Mutating a minibinder against a DUF4124 protein

The target is a DUF4124 domain-containing protein from Gammaproteobacteria.

Target sequence: MYKTKAIKRLSLLLTISLFSVHALAQHVYYRYLNEEGVKVLGQSIPPEYAQAGYEVLNASGQVIKVVPPAPSDEDIARNAAEREIQQIYARLKRRYSAAEDIEDAKHRRLKNIDTNIAILNGNISGLKREINKQMSKAADFERRGVNIPKQLLDKLDNTRAELAVAEEILAIREKEYQEVIAKYDQDKALFEKGRALEKNTRAKFE

Starting minibinder sequence: SDAERSRLVIRLARLQAEVFKAIDDPDDEDAKEAVAEIFRELAKQAKDFPGDPTVTLLVSQIEEQLRELFS

Folding the sequences together gives this model.
Amino acid sequence: MYKTKAIKRLSLLLTISLFSVHALAQHVYYRYLNEEGVKVLGQSIPPEYAQAGYEVLNASGQVIKVVPPAPSDEDIARNAAEREIQQIYARLKRRYSAAEDIEDAKHRRLKNIDTNIAILNGNISGLKREINKQMSKAADFERRGVNIPKQLLDKLDNTRAELAVAEEILAIREKEYQEVIAKYDQDKALFEKGRALEKNTRAKFE
Amino acid sequence: SDAERSRLVIRLARLQAEVFKAIDDPDDEDAKEAVAEIFRELAKQAKDFPGDPTVTLLVSQIEEQLRELFS
Repeated sequence: MYKTKAIKRLSLLLTISLFSVHALAQHVYYRYLNEEGVKVLGQSIPPEYAQAGYEVLNASGQVIKVVPPAPSDEDIARNAAEREIQQIYARLKRRYSAAEDIEDAKHRRLKNIDTNIAILNGNISGLKREINKQMSKAADFERRGVNIPKQLLDKLDNTRAELAVAEEILAIREKEYQEVIAKYDQDKALFEKGRALEKNTRAKFE
Repeated sequence: SDAERSRLVIRLARLQAEVFKAIDDPDDEDAKEAVAEIFRELAKQAKDFPGDPTVTLLVSQIEEQLRELFS
């Protein structure tokens, strides 16, 4: 049992050693374009010429590897932009099946904002009428030379504070209307770009 | 009262804007829980105005939006 394992291990080690000797004797050559645009063959490639791409050949002259040109700065920037669009598209696909679904979501949200604006405007009008009524009552006390009741002053202060909050929320909703248009239009455009990139990727592999 | 109704309407309108912001960033679980808690409080107050068409509309819209948020 031990002698059989020892023989197999010795045979394996001898086989590996013979393969290692053959690997150390291997020669490769590089075929690349020089500064004049001429293909040259060498045992090494100067770093300044590697960026245009090159071929690696074995000792018998067969091409064993093709190294493509390095991407340009424009290629790097375009590829980064496309990856970002693909990430955004993947996120949008979790919520939407088509670009039309994004358009539908935009319209629902804009309709909701319009309804809120109408409700707030009605509420603001009511608050303004109540303030005018309270001020008229206060003026009647002043004309009579009587102190305005504290309860009336407190109600007026509270109604004015409510009006200020309602006007603040109205302004927020009015600003949001334009922001929603811009956001959903951008999302729809990015969804369409992402779908186009996905289609082009599948076409390349057919 | 009219004043209590007015404050509730204003708060419901503000809450609805916050729920839409949470729908835009659904991974923010703290925001989702915050808007749900505020709605539970405002929905309780809305029971004081059962025939009010504006309060009923706002509560119904926010309920629908919260179902979307938690779907």

Nothing here comes from a measurement: every structure and every effect on binding is a computed prediction.

Problem: Is the mutant with S to Y at position 6 a stronger binder than the starting design?

Solution: No, it is predicted to be weaker. S6, on the binder's first helix, hydrogen bonds to target N123. Tyrosine bonds there through its backbone and lays its ring against target N123, G126 and L127, but farther along, binder D24 loses its salt bridge to target K183. The bulky ring may disturb how the helix sits. The starting design remains the running best.

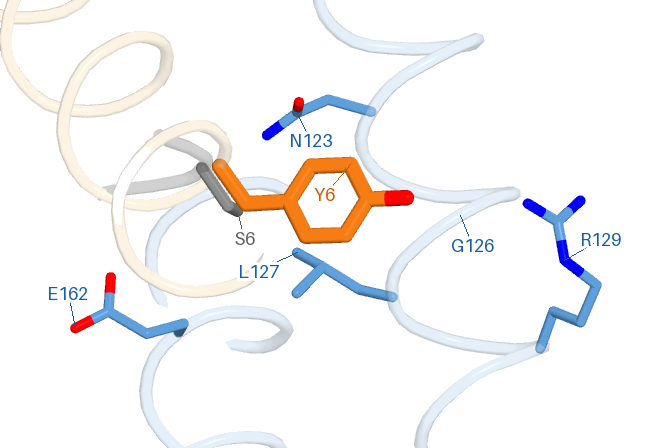
S to Y at position 6, with the old side chain gray, the new one orange, and target N123, G126, L127, R129 and E162 blue. Here and below, any dashes link polar atoms that lie close in one sampled model; a bond that most other predictions lack is treated as absent in the text.

Problem: Does the mutant with S to V at position 6 and L to M at position 58 bind less well than the running best?

Solution: Yes, far less well in the prediction. Valine lacks the hydroxyl that S6 can offer target N123, and methionine replaces a third-helix leucine resting on target I119. The mutant cannot be placed reliably on the target, so its contacts are unknown and neither mutation can be singled out.

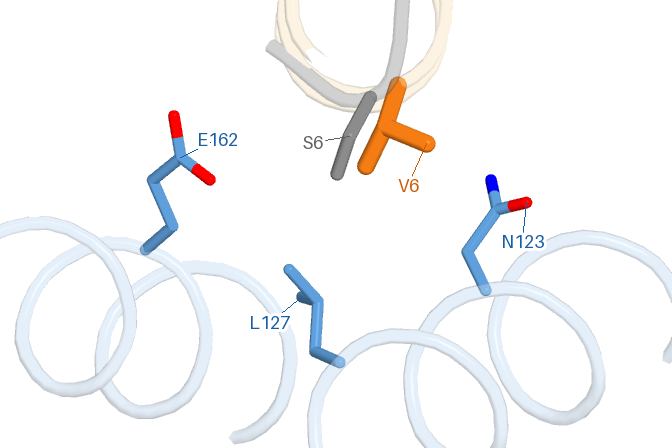
S to V at position 6, with target N123, L127 and E162.

Problem: Rank Q to R at position 65 against the running best: which binds more strongly?

Solution: Neither; their predicted binding looks equivalent. Q65, on the binder's third helix, only grazes target N112, and arginine finds no lasting partner. The binder shifts, gaining contacts with target E168, I169 and R173 while losing those of S6 and R7 with target N123 and E162. The changes may cancel, and Q65 stays.

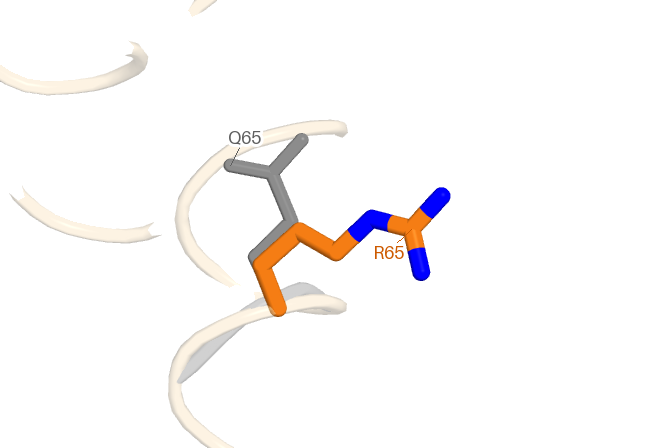
Q to R at position 65, with the old binder overlaid on the new pose and no target residue near enough to draw.

Problem: Does R to F at position 7, together with L to Y at position 58, improve binding?

Solution: No, it makes predicted binding worse. Binder R7 lies against target E162 and forms a salt bridge with it, whereas uncharged phenylalanine holds no steady contact. The binder moves, and Y58 merely brushes target I169 and R173, where leucine had packed against I119. Losing either the charge pair or the hydrophobic fit could be responsible.

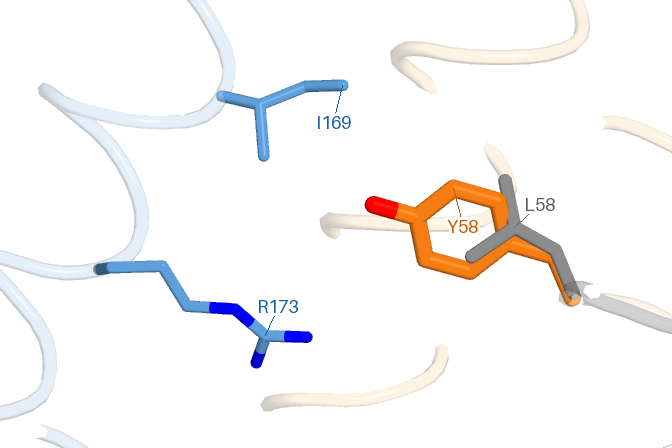
L to Y at position 58, with the old binder overlaid on the new pose beside target I169 and R173.

Problem: What happens to binding when the binder carries Q to N at position 61?

Solution: Binding is predicted to improve, and this mutant becomes the running best. Q61, on the third helix, hydrogen bonds to target N112. Asparagine carries the same amide on a shorter side chain and hardly reaches that partner. Binder D24 also loses its salt bridge to target K183, so the contacts do not explain the gain.

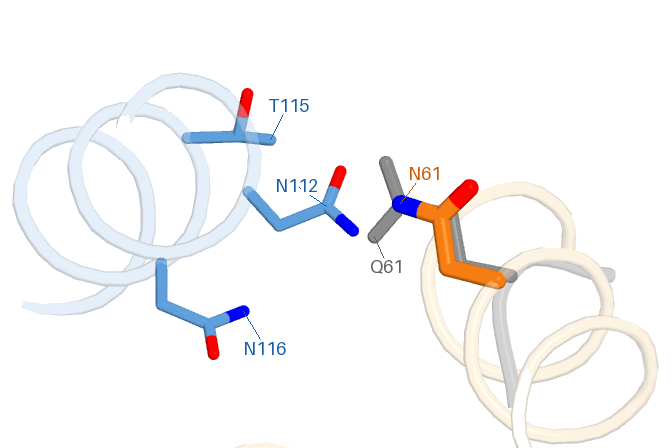
Q to N at position 61, with target N112, T115 and N116.

Problem: Is the mutant with F to N at position 20 and T to I at position 54 a stronger binder than the running best?

Solution: No, it is predicted to be much weaker. The ring of F20, on the first helix, rests against target R109 and N112. Asparagine still touches R109 and hydrogen bonds to it and to target E176, while binder position 54 meets target I119 either way. Polar bonds may be a poor substitute for the ring's broad surface, though the two mutations are not tested separately.

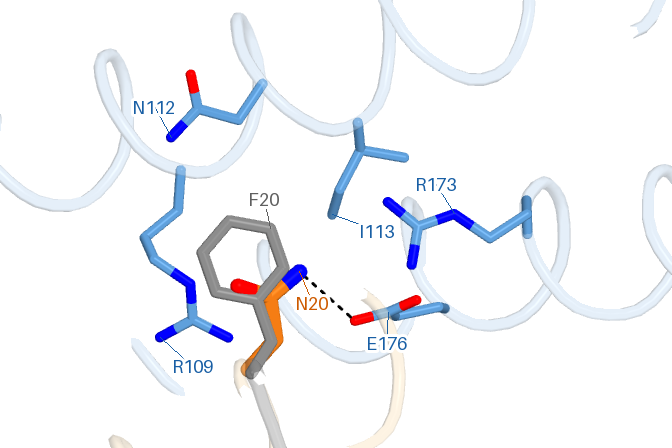
F to N at position 20, with target R109, N112, I113, R173 and E176.

Problem: Does the mutant with I to L at position 23 and R to A at position 67 bind less well than the running best?

Solution: Yes, it is expected to bind less well. Position 23, on the binder's first helix, just skims target R95 with either side chain. Position 67, on the third, has no consistent target partner before or after. The contacts leave this loss unexplained.

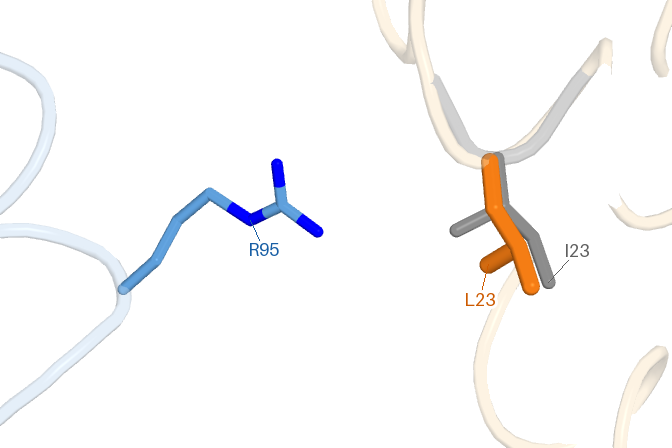
I to L at position 23, with target R95.

Problem: Rank R to K at position 7 plus E to D at position 64 against the running best: which binds more strongly?

Solution: The running best does, according to the prediction. Lysine stays against target E162 and makes a backbone hydrogen bond to it, but arginine's salt bridge is gone. Binder position 64 remains clear of the target, and new contacts from binder S6, I10 and D24 do not rescue the mutant. Arginine's forked tip may suit E162 better, although the second mutation could also contribute.

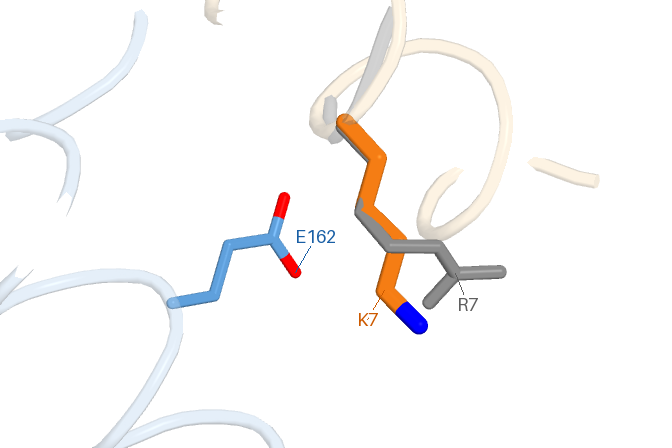
R to K at position 7, with target E162.

Problem: Does A to I at position 17 improve binding?

Solution: Yes, predicted binding improves, and I17 joins N61 in the running best. Alanine, on the first helix, touches target R173, while isoleucine reaches target I172 as well. Binder Q16 gains a hydrogen bond to R173, though F20 loses contact with target N112. The larger hydrophobic side chain probably fills space that alanine leaves open.

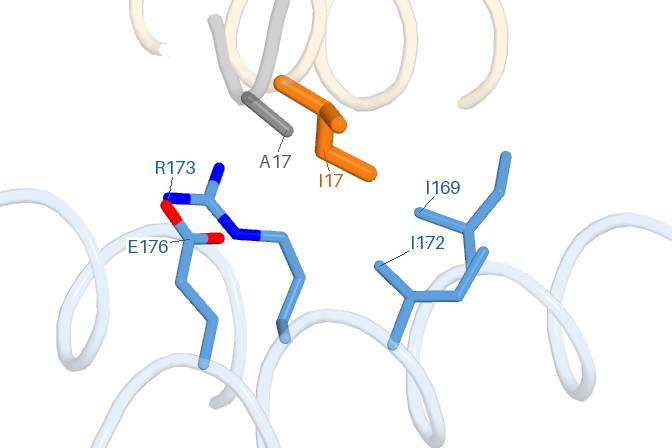
A to I at position 17, with target I169, I172, R173 and E176.

Problem: What happens to binding when the binder carries F to Y at position 20 and L to T at position 57?

Solution: Predicted binding stays about level, and neither mutation is kept. In the running best, F20 lies against target R109, I113 and R173. Tyrosine keeps the R109 contact and hydrogen bonds to target N112. On the third helix, L57 leans on target T115, whereas threonine only grazes T115 and I119. Another aromatic ring seems acceptable, although opposing effects could be hidden in the pair.

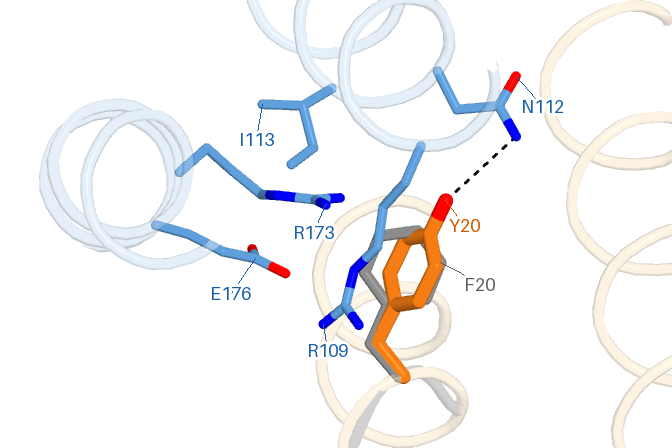
F to Y at position 20, with target R109, N112, I113, R173 and E176.

Problem: Is the mutant with V to I at position 9 and Q to I at position 65 a stronger binder than the running best?

Solution: Yes, it is predicted to be stronger, and both mutations are carried forward. Position 9 still presses against target N123, and position 65 still skims target N112. Elsewhere, binder F20 regains N112, N61 hydrogen bonds to it, and D27 forms a salt bridge with target R94. Meanwhile F20 leaves target R173 and binder E68 loses its bridge to target R95. The isoleucines may subtly reseat the helices, but neither can take the credit alone.

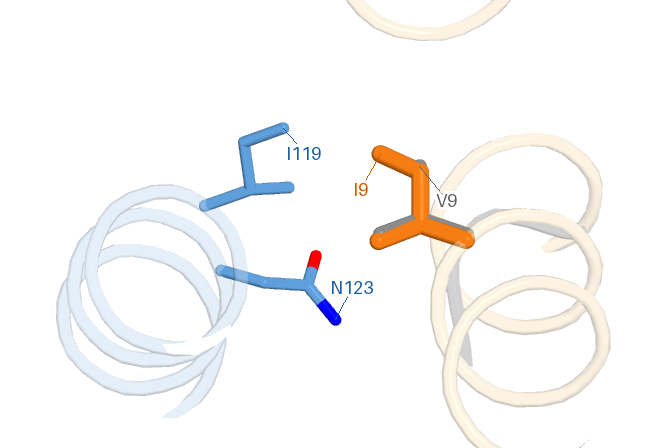
V to I at position 9, with target I119 and N123.

Problem: Does the mutant with A to N at position 13 and I to A at position 17 bind less well than the running best?

Solution: No, it is predicted to bind about as well. A13, on the first helix, sits against target L120. Asparagine keeps that contact and adds hydrogen bonds to target R173 and the backbone of N116, while alanine at position 17 gives up target I172. New polar bonds might offset lost packing. The running best is unchanged.

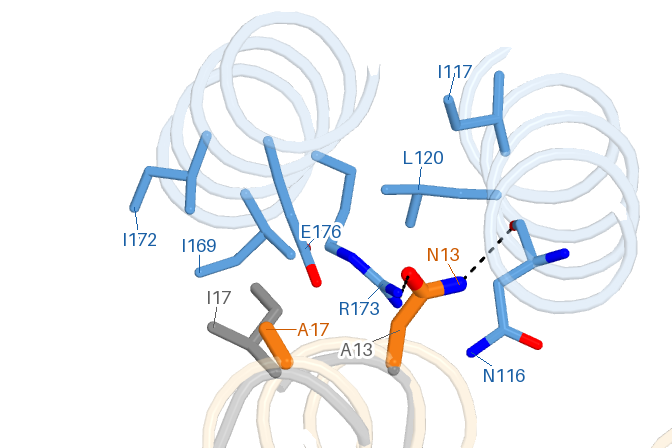
A to N at position 13 and I to A at position 17, with target residues including N116, L120, I172 and R173.

Problem: Rank I to L at position 62 against the running best: which binds more strongly?

Solution: Neither; they look equivalent in the prediction. This third-helix position makes no sustained contact with the target in either form. Exchanging hydrophobic side chains of equal size here probably leaves the binding face as it is, and I62 stays.

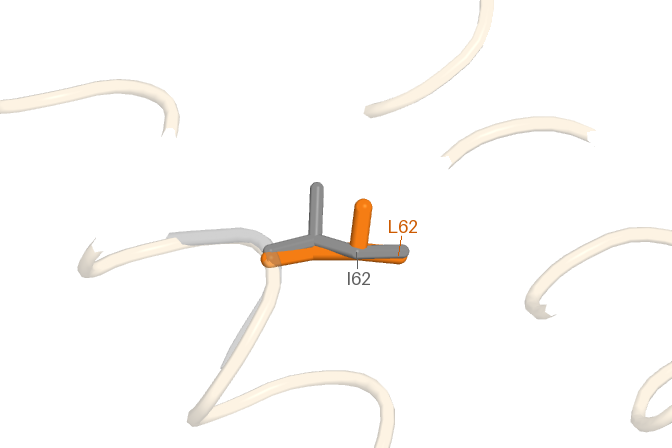
I to L at position 62, with no target residue near enough to draw.

Problem: Does S to Q at position 6, together with A to L at position 13, improve binding?

Solution: No, it makes predicted binding far worse. The binder shifts, so that position 6 trades target N123 for N158, and position 13 trades target L120 for V165 and A166. Binder Q16, I17 and D24 lose contacts with target R173, I172 and K183, respectively. One or both larger side chains may not fit the original arrangement.

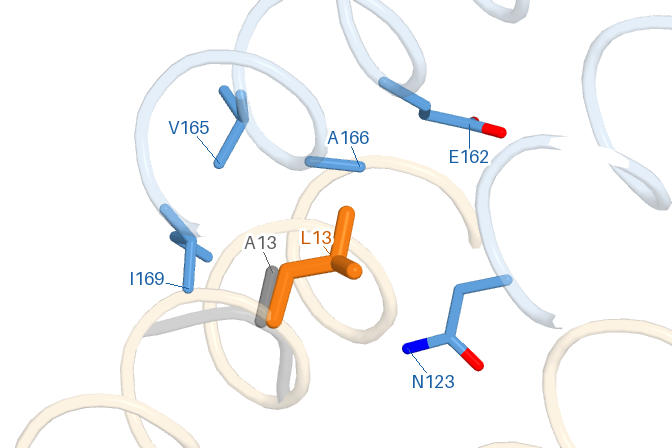
A to L at position 13, with the old binder overlaid on the new pose beside target N123, E162, V165, A166 and I169.

Problem: What happens to binding when the binder carries A to Y at position 13?

Solution: Binding is predicted to deteriorate sharply. Alanine tucks its methyl group against target L120, but with tyrosine no dependable bound arrangement emerges. There are no new contacts to trust, though a reasonable inference is that the site has too little room for an aromatic ring.

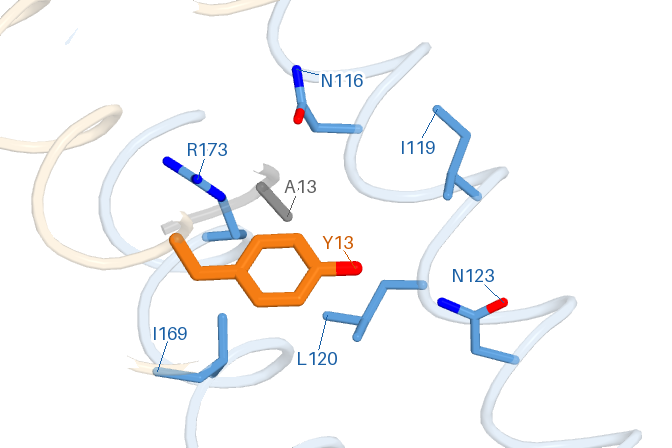
A to Y at position 13, with target N116, I119, L120, N123, I169 and R173.

Problem: Is the mutant with D to Q at position 27 a stronger binder than the running best?

Solution: No, it is predicted to be equivalent, so D27 stays. This binder loop residue forms a salt bridge with target R94, which neutral glutamine gives up. Binder E68 meanwhile regains its bridge to target R95. Either the loop's charge pair contributes little or the other compensates.

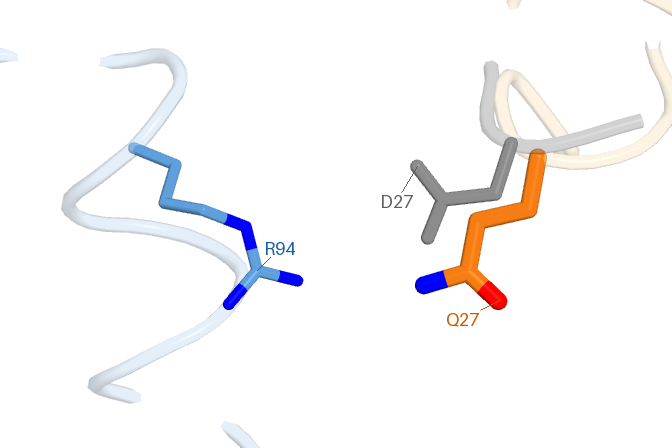
D to Q at position 27, with target R94.

Problem: Does the mutant with Q to D at position 16 bind less well than the running best?

Solution: Yes, its computed binding is weaker. Q16, on the first helix, rests on target N112 and hydrogen bonds to N116 and R173. Aspartate instead forms salt bridges with target R109 and R173, but binder D24 loses its own bridge to R109, D27 loses target R94, and F20 trades target N112 for Y184. The new charge seems to compete for an arginine already in use while sacrificing glutamine's reach.

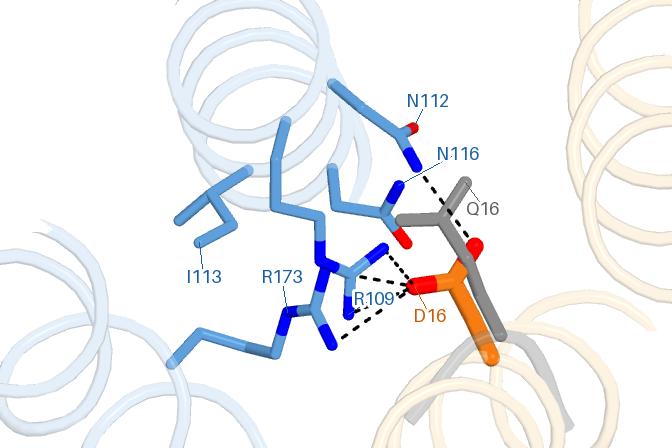
Q to D at position 16, with target R109, N112, I113, N116 and R173.

Problem: Rank A to N at position 13, on its own, against the running best: which binds more strongly?

Solution: Neither is predicted to have the edge, and A13 stays. Asparagine again lies against target N116 and L120, hydrogen bonding to the N116 backbone and to target R173. Those bonds may only repay the cost of taking an amide out of water. The earlier N13 mutant with alanine at position 17 also comes out level, so I17 may matter less when N13 is present.

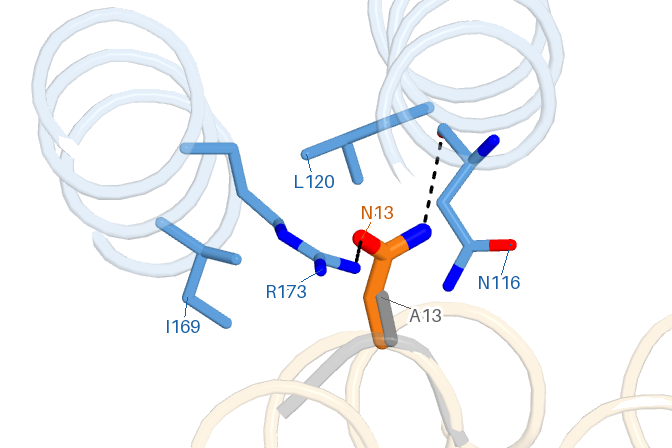
A to N at position 13, with target N116, L120, I169 and R173.

The best design overall carries V to I at position 9, A to I at position 17, Q to N at position 61 and Q to I at position 65. It is predicted to bind far better than the starting design, and its interface is modelled with confidence.

Final sequence: SDAERSRLIIRLARLQIEVFKAIDDPDDEDAKEAVAEIFRELAKQAKDFPGDPTVTLLVSNIEEILRELFS

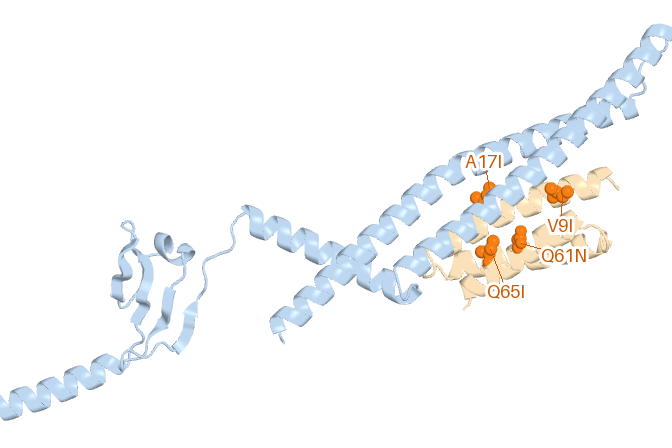
The final complex, with the target pale blue, the binder pale orange and the side chains that differ from the start as orange spheres.

The predictions favor a binder whose first helix carries most of the interface. They prefer a small polar serine at position 6 for target N123, arginine at 7 for target E162, and neutral glutamine at 16 for target N112, N116 and R173. Position 13, against target L120, suits alanine or asparagine, while position 17 has room for isoleucine to reach target I172. An aromatic ring at 20 appears to suit target R109. Binder I9, I10 and R14 pack against target N123, A166 and I169, respectively, and the acidic D24 pairs with target R109 and K183.

On the third helix, the favored design sets T54, L57 and L58 against target T115 and I119, with the shorter amide, N61, beside target N112. The isoleucines at positions 9 and 65 are supported only as a pair.

The predictions argue most directly against tyrosine at position 6 or 13 and aspartate at 16. Paired mutations also caution against other enlargements at 6, leucine at 13, replacing R7 or L58, and removing the ring at 20. Extra hydrogen bonds and salt bridges are no guarantee of better predicted binding, especially when they displace contacts the binder already makes.